Biochemist: A lone tryptophan marks one end of the site on this Bartonella outer membrane protein.

The target is TTPPTGAATPRAVKISATEAEGVGFKQKWAGATRVRIGFAVADRVMPYVAGGVAYTQLEATHGMVKVDGSSFSKTASSETATMVGFTIGGGVDFAMTDNVLLRAEYRYSDYGKKKFFGTEEKEYNFKTNDFRVGVAYKF

The starting minibinder is EERKFVPLEWEFEFEDENGPTLRLRYAPARGELEVEQGVRMDEGTSPEEAAALIREAIEVLERIAAAAQ

Predicted structure:
């Protein structure tokens, strides 16, 4: 299957010969307020730990597609919610110049539980594990 | 041996559906502002793709920094 461009990216959980089901979450934005402690272990190398409050706007989509030879059925619904939780993580900053650094960061976030698709339908605990490599500019 | 303590830092990012993310980070007690462009490494990203995106991120950030002067 080809992921759609410019749309929510659902996470396929299981696909069988007669059925495909997905629960997808699309983060619209995310933010955090953290405390960070870094340790200068070498001239250009600073590992760190950080943690605090995390928040996100999440669009949840639940869909199911069934195919049984000559018939095809599908269901889909989506909902948006703002969720607040905590985050903890750590990483390493590598100073390339006085203003540019390379960063590798692992971050675990738990945004808590939220019921989607009605009050009694389903309750989801949205958690992320995020390993990211990037470049940062310090102004 | 030395420690860098950031008592509060605020982060914000919009999610990019198909590419690297752009994250703002501000630490008011230290007066530090960062713009970060990063790639998640956990799904479908090869090391070659990550390196290419990081190279592009460096170029974009350097142009932004030059324009801010």
């Amino acid at each position: 299957t080809t992921p759609p461009t410019g749309a929510a990216t659902p996470r396929a959980v299981k696909i069988s010969a007669t059925e495909a089901e997905g629960v997808g979450f699309k983060q619209k934005w995310a933010g955090a307020t953290r405390v960070r402690i870094g340790f200068a272990v070498a001239d250009r190398v600073m590992p760190y730990v950080a943690g605090g409050v995390a928040y996100t706007q999440l669009e949840a989509t639940h869909g199911m597609v069934k195919v049984d030879g000559s018939s095809f059925s599908k269901t889909a619904s989506s909902e948006t919610a703002t969720m607040v939780g905590f985050t903890i993580g750590g990483g390493v900053d590598f100073a390339m110049t006085d203003n540019v650094l390379l960063r590798a960061e692992y971050r675990y976030s738990d945004y808590g539980k939220k019921k989607f698709f009605g009050t009694e339908e389903k309750e989801y605990n949205f958690k992320t594990n995020d390993f990211r490599v990037g470049v940062a500019y310090k102004f | 041996e030395e420690r860098k303590f950031v008592p509060l830092e605020w982060e914000f990012e919009f999610e990019d559906e198909n590419g690297p993310t752009l994250r703002l980070r501000y630490a008011p007690a230290r007066g530090e502002l960062e713009v970060e462009q990063g790639v998640r490494m956990d799904e479908g990203t090869s090391p070659e793709e990550a390196a290419a995106l990081i190279r592009e991120a460096i170029e974009v950030l350097e142009r932004i920094a030059a324009a801010a002067q």

How do they meet?

Structural biologist: Binder strands 1 and 2 pair with the target strand carrying that tryptophan, W29, while strand 4 pairs with the target's last strand, backed by the binder's helix. Every structure and outcome here comes from computation, with no affinity measured.

Biochemist: What does E11->K/E13->D/A65->Q do to the binder?

Structural biologist: It is predicted to destabilize the complex, with no reliable pose. In strand 2, binder E11 forms salt bridges with target R34 and R107, and E13 with target R132. Reversing one charge and shortening the other side chain may weaken both pairings.

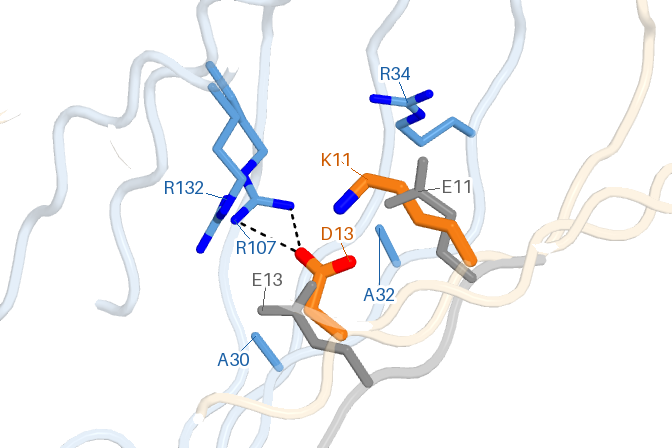
E11->K/E13->D near target R34, R107 and R132, with old side chains gray, new ones orange and target residues blue. Throughout, dashed lines are the polar contacts of just the one model drawn; only those that persist from model to model count as bonds in the text.

Biochemist: And E11->P/Q37->M/I54->K?

Structural biologist: That comes out far behind in the prediction, its placement uncertain. Proline lacks the amide hydrogen for pairing with target A32, and lysine puts charge where the helix meets target V133 and V135.

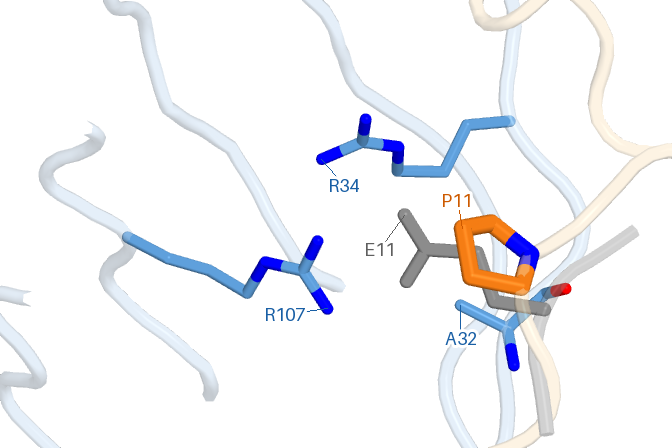
E11->P overlaid on the earlier pose, near target A32, R34 and R107.

Biochemist: What about V39->L/M41->L/L53->F?

Structural biologist: These are predicted to boost binding greatly, giving a new parent sequence. Strand 4's L39 adds packing against target V133. In the following loop, L41 keeps methionine's contacts with target F131 and V133 and adds R132. Helix residue F53 reaches target V133 and G134, where leucine has no steady contact. Fuller hydrophobic packing probably helps, though no change is isolated.

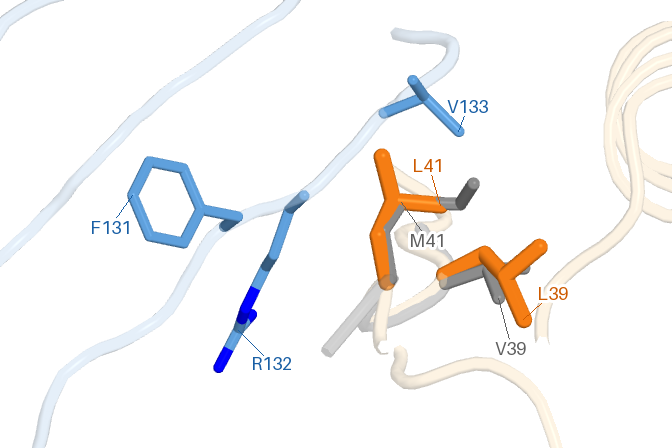
M41->L/V39->L beside target F131, R132 and V133.

Biochemist: How does L41->M/F53->L/A65->P compare?

Structural biologist: It comes out behind in the prediction. The two reversions give up most of their added packing, while proline, an awkward helix residue, loses alanine's contact with target F139.

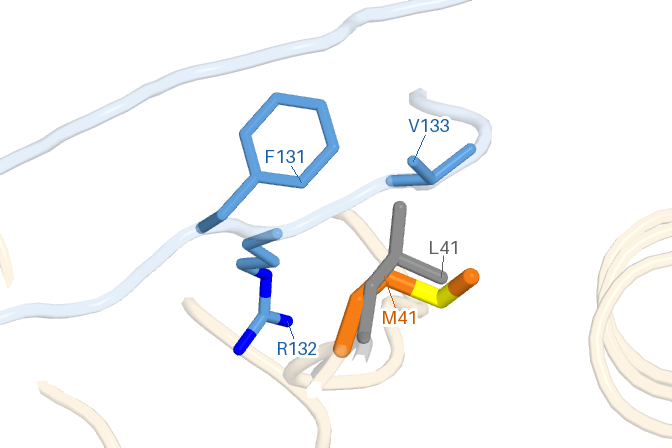
L41->M beside target F131, R132 and V133.

Biochemist: And R23->E/R40->Y/L41->Q?

Structural biologist: Predicted binding diminishes sharply, and no pose is dependable. The parent's salt bridges from R23 to target E105 and from R40 to target D130 become impossible, and a hydrophobic contact turns polar.

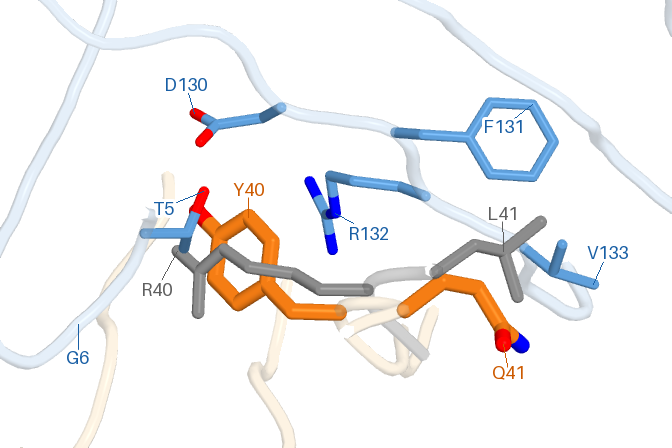
R40->Y/L41->Q near target D130, F131, R132 and V133.

Biochemist: What happens with F5->Y/E34->S/G38->Y?

Structural biologist: They are predicted to stabilize the complex and become part of the parent sequence. In strand 4, glycine scarcely meets the target, whereas Y38 hydrogen-bonds to target R103 and lies against R103, R132 and G134. That may outweigh S34 losing the salt bridge to target R103, and strand 1's Y5 keeping target I37 but losing V35.

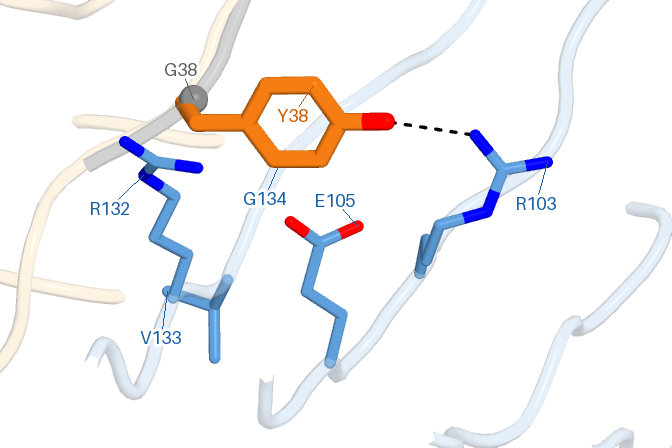
G38->Y among target R103, R132 and G134.

Biochemist: And E15->P/L33->F/Q37->R?

Structural biologist: The prediction is essentially level, so the parent sequence stays. Proline in strand 2 loses the salt bridge to target R132 but still touches W29. Binder F33 and R37 keep their backbone bonds to target F139 and V135, which may explain the tolerance.

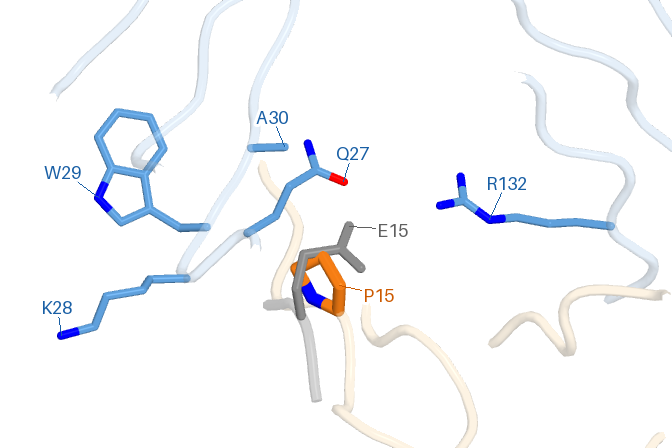
E15->P near target Q27, W29 and R132.

Biochemist: What about L8->M/L41->F/A65->K?

Structural biologist: This design is predicted to destabilize the complex severely. Loop residue M8 still touches target T33, but F41 loses target V133 and K65 loses target F139. Larger side chains apparently fit these spots less well.

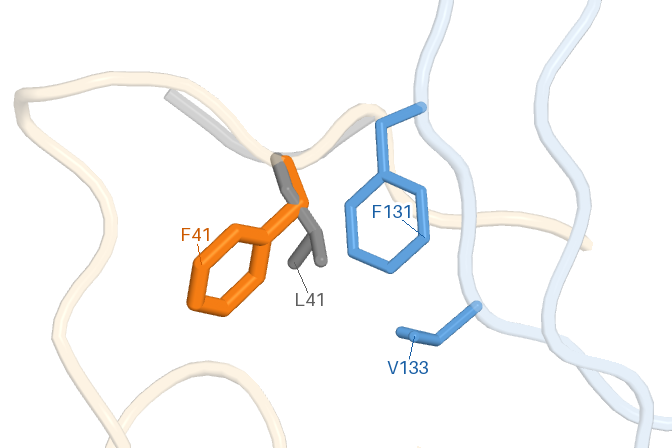
L41->F beside target F131 and V133.

Biochemist: And P7->A/V35->A/Y38->G?

Structural biologist: It falls far behind in the prediction. Binder A7 gains a backbone bond to target R36 and A35 touches target F139, but glycine surrenders the tyrosine's hydrogen bond and packing, plausibly the greater cost.

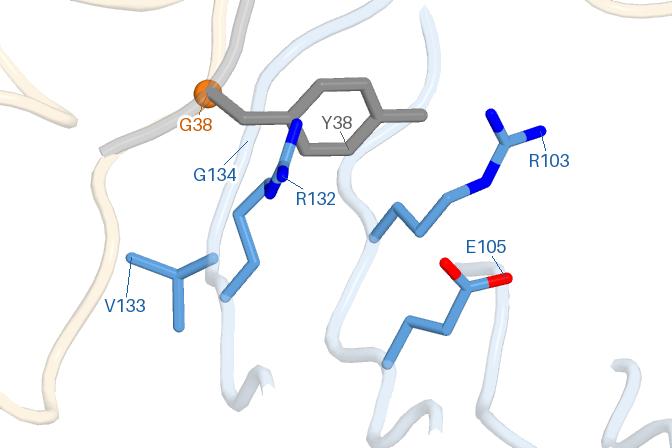
Y38->G near target R103, R132 and G134.

Biochemist: How about V35->T/I54->R/I58->V?

Structural biologist: Binding is predicted to diminish steeply, with no trustworthy pose. Both parent isoleucines rest on target V135, so adding charge and trimming bulk may spoil the helix's packing. Threonine also adds polarity opposite target Y137.

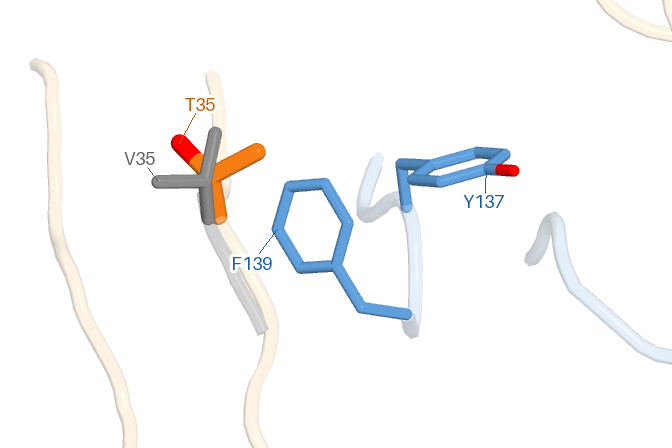
V35->T near target Y137 and F139.

Biochemist: And V35->Y/L39->I/I54->L?

Structural biologist: The predicted complex is greatly destabilized. The binder shifts, positions 35 and 39 lose their backbone bonds to target Y137 and V133, and L54 has no steady contact. Side-chain shape seems to matter alongside hydrophobicity.

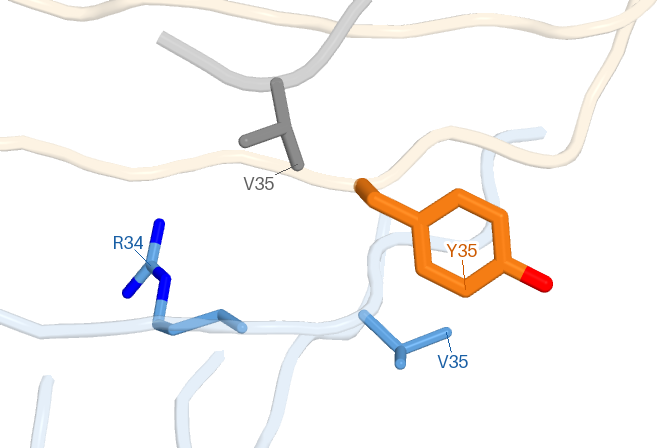
V35->Y near target R34 and V35, with the old binder overlaid on the new pose.

Biochemist: What does E11->L/F12->W/A50->K give?

Structural biologist: A design far behind in the prediction, without a credible placement. Leucine cannot form E11's salt bridges, and tryptophan may crowd the spot where binder F12 meets target W29.

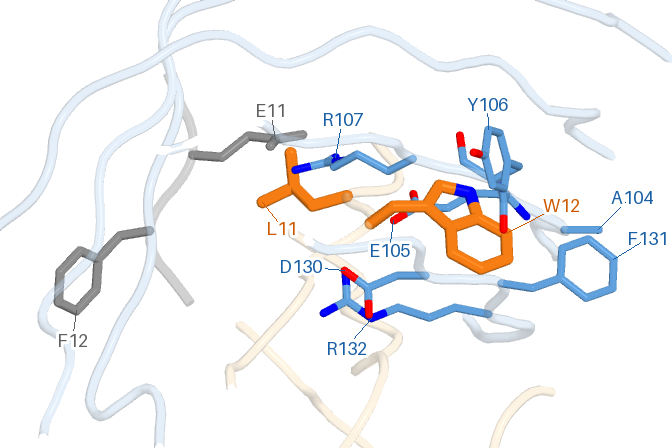
E11->L/F12->W overlaid on the earlier pose, near target E105, R107 and R132.

Biochemist: And E11->Q/E36->A/L41->E?

Structural biologist: These are predicted to diminish binding heavily, leaving the pose unresolved. They remove acids paired with target R34, R107 and R103, and add one where the parent meets nonpolar target F131 and V133.

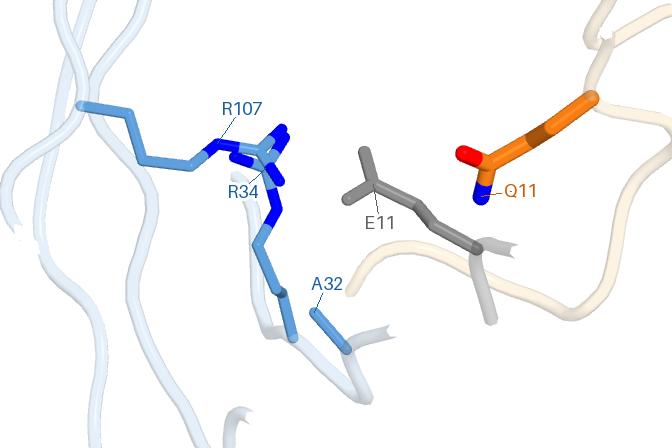
E11->Q overlaid on the earlier pose, near target A32, R34 and R107.

Biochemist: What about R3->K/E15->D/L41->R?

Structural biologist: The prediction puts it far behind. Binder K3 still touches target F39, but D15 loses its salt bridge and R41 only grazes target F131. Since the earlier proline design tolerates losing that bridge, I suspect position 41.

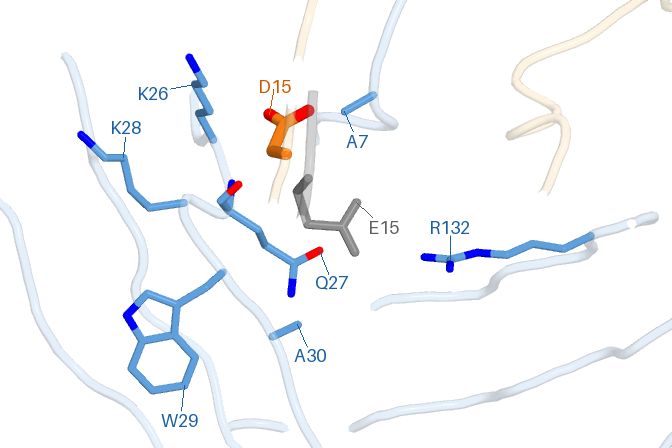
E15->D near target Q27, K28, W29 and R132.

Biochemist: And E9->V/E15->Q/I54->E?

Structural biologist: That is predicted to destabilize the complex markedly. The binder moves, V9 forfeits strand 2's salt bridges to target R34 and R36, Q15 retains little contact, and charged E54 leaves target G134 and V135.

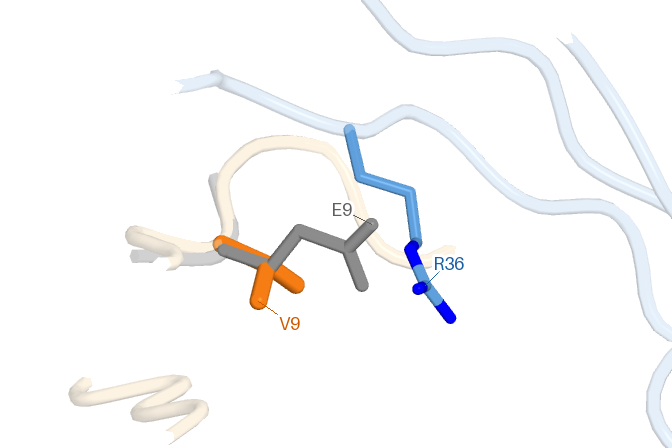
E9->V near target R36, with the old binder overlaid on the new pose.

Biochemist: How does V35->L/Y38->M/L39->V fare?

Structural biologist: Far behind in the prediction, with a shifted pose. Strand 4 keeps these backbone bonds, and M38 packs on target R103 but loses the hydrogen bond, suggesting that bulk alone is insufficient.

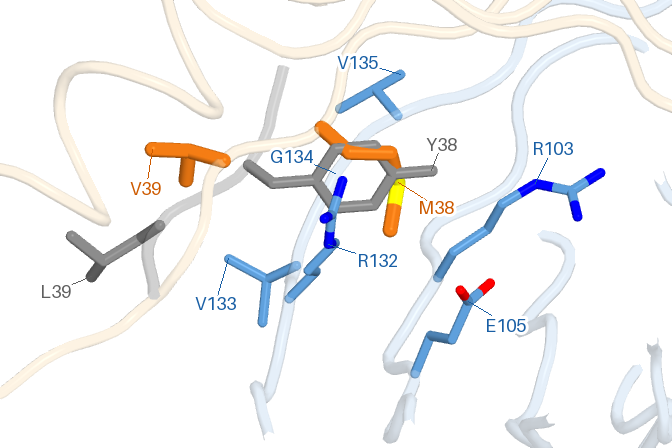
Y38->M/L39->V near target R103, R132, V133 and G134.

Biochemist: And V6->A/E9->Q/L41->Q?

Structural biologist: Modelled binding diminishes drastically, and placement is doubtful. Parent residues V6 and E9 both lie against target R36, so shrinking one and neutralizing the other may loosen that edge, while position 41 again turns polar.

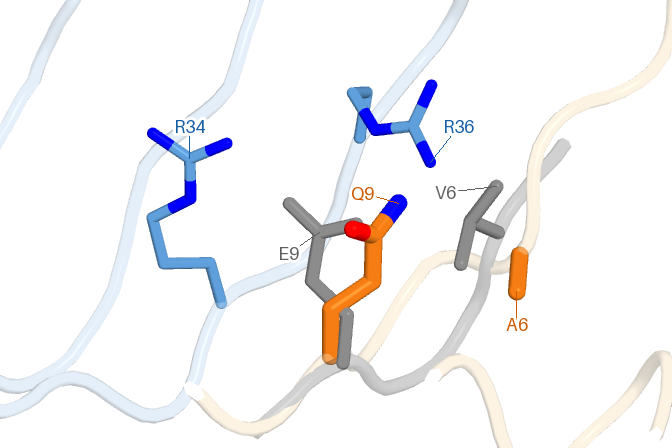
E9->Q/V6->A overlaid on the earlier pose, near target R34 and R36.

Biochemist: What about S34->K/E36->A/A65->S?

Structural biologist: It is predicted to destabilize the complex substantially. Binder K34 adds packing on target L101 and Y137, and S65 hydrogen-bonds to Y137, but A36 loses the salt bridge to target R103. Making this basic neighborhood more positive may explain why the binder shifts.

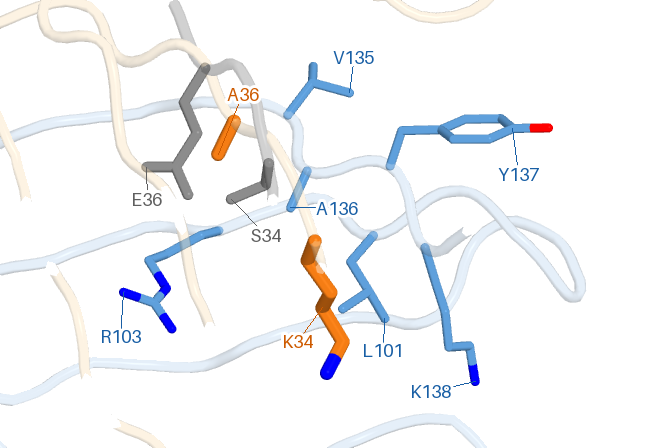
S34->K/E36->A near target L101, R103, Y137 and K138.

Biochemist: And F14->M/R25->K/Y38->A?

Structural biologist: It too comes out far behind in the prediction, in an altered pose. Binder M14 makes only glancing contacts, and strand 3's K25 still faces target arginines. Alanine loses the tyrosine's hold on target R103, the likeliest cause.

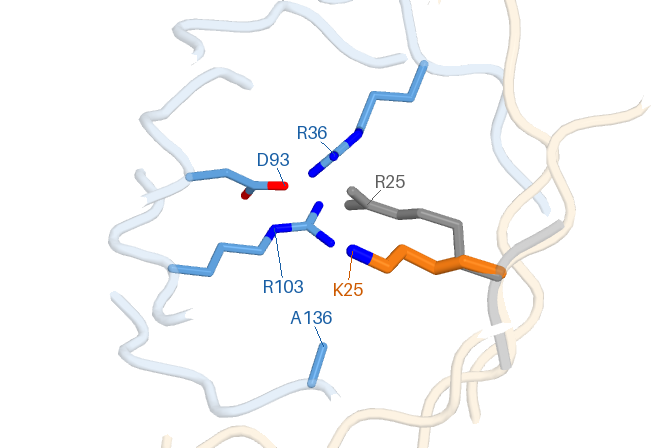
R25->K near target R36 and R103, with the old binder overlaid on the new pose.

Biochemist: Which design is best overall?

Structural biologist: The one carrying F5->Y/E34->S/G38->Y/V39->L/M41->L/L53->F, which comes out far ahead of the start in the prediction, with a confidently modelled interface.

Its sequence is EERKYVPLEWEFEFEDENGPTLRLRYAPARGELSVEQYLRLDEGTSPEEAAAFIREAIEVLERIAAAAQ

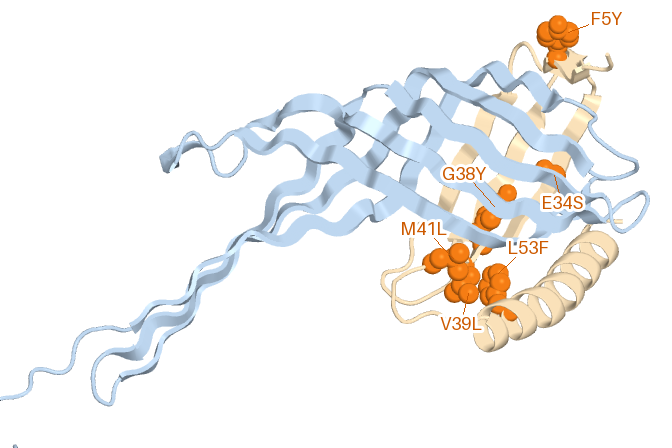
The final complex, with the target pale blue, the binder pale orange and changed side chains as orange spheres.

Biochemist: So what does this target want?

Structural biologist: The predictions favor backbone pairing along both target edges, supported by matching side chains. Binder glutamates at 9, 11, 13 and 36 meet the target's arginines, and tyrosine at 38 both packs and hydrogen-bonds at target R103. Leucines at 39 and 41, phenylalanine at 53 and isoleucines at 54 and 58 provide hydrophobic bulk around the target's last strand, with a small alanine at 65.

They disfavor polar or charged residues at binder positions 41 and 54, removing the acids at 9, 11 or 36, and replacing Y38. Positions 15, 33 and 37 look more tolerant. Because the changes come in groups, each preference is an inference.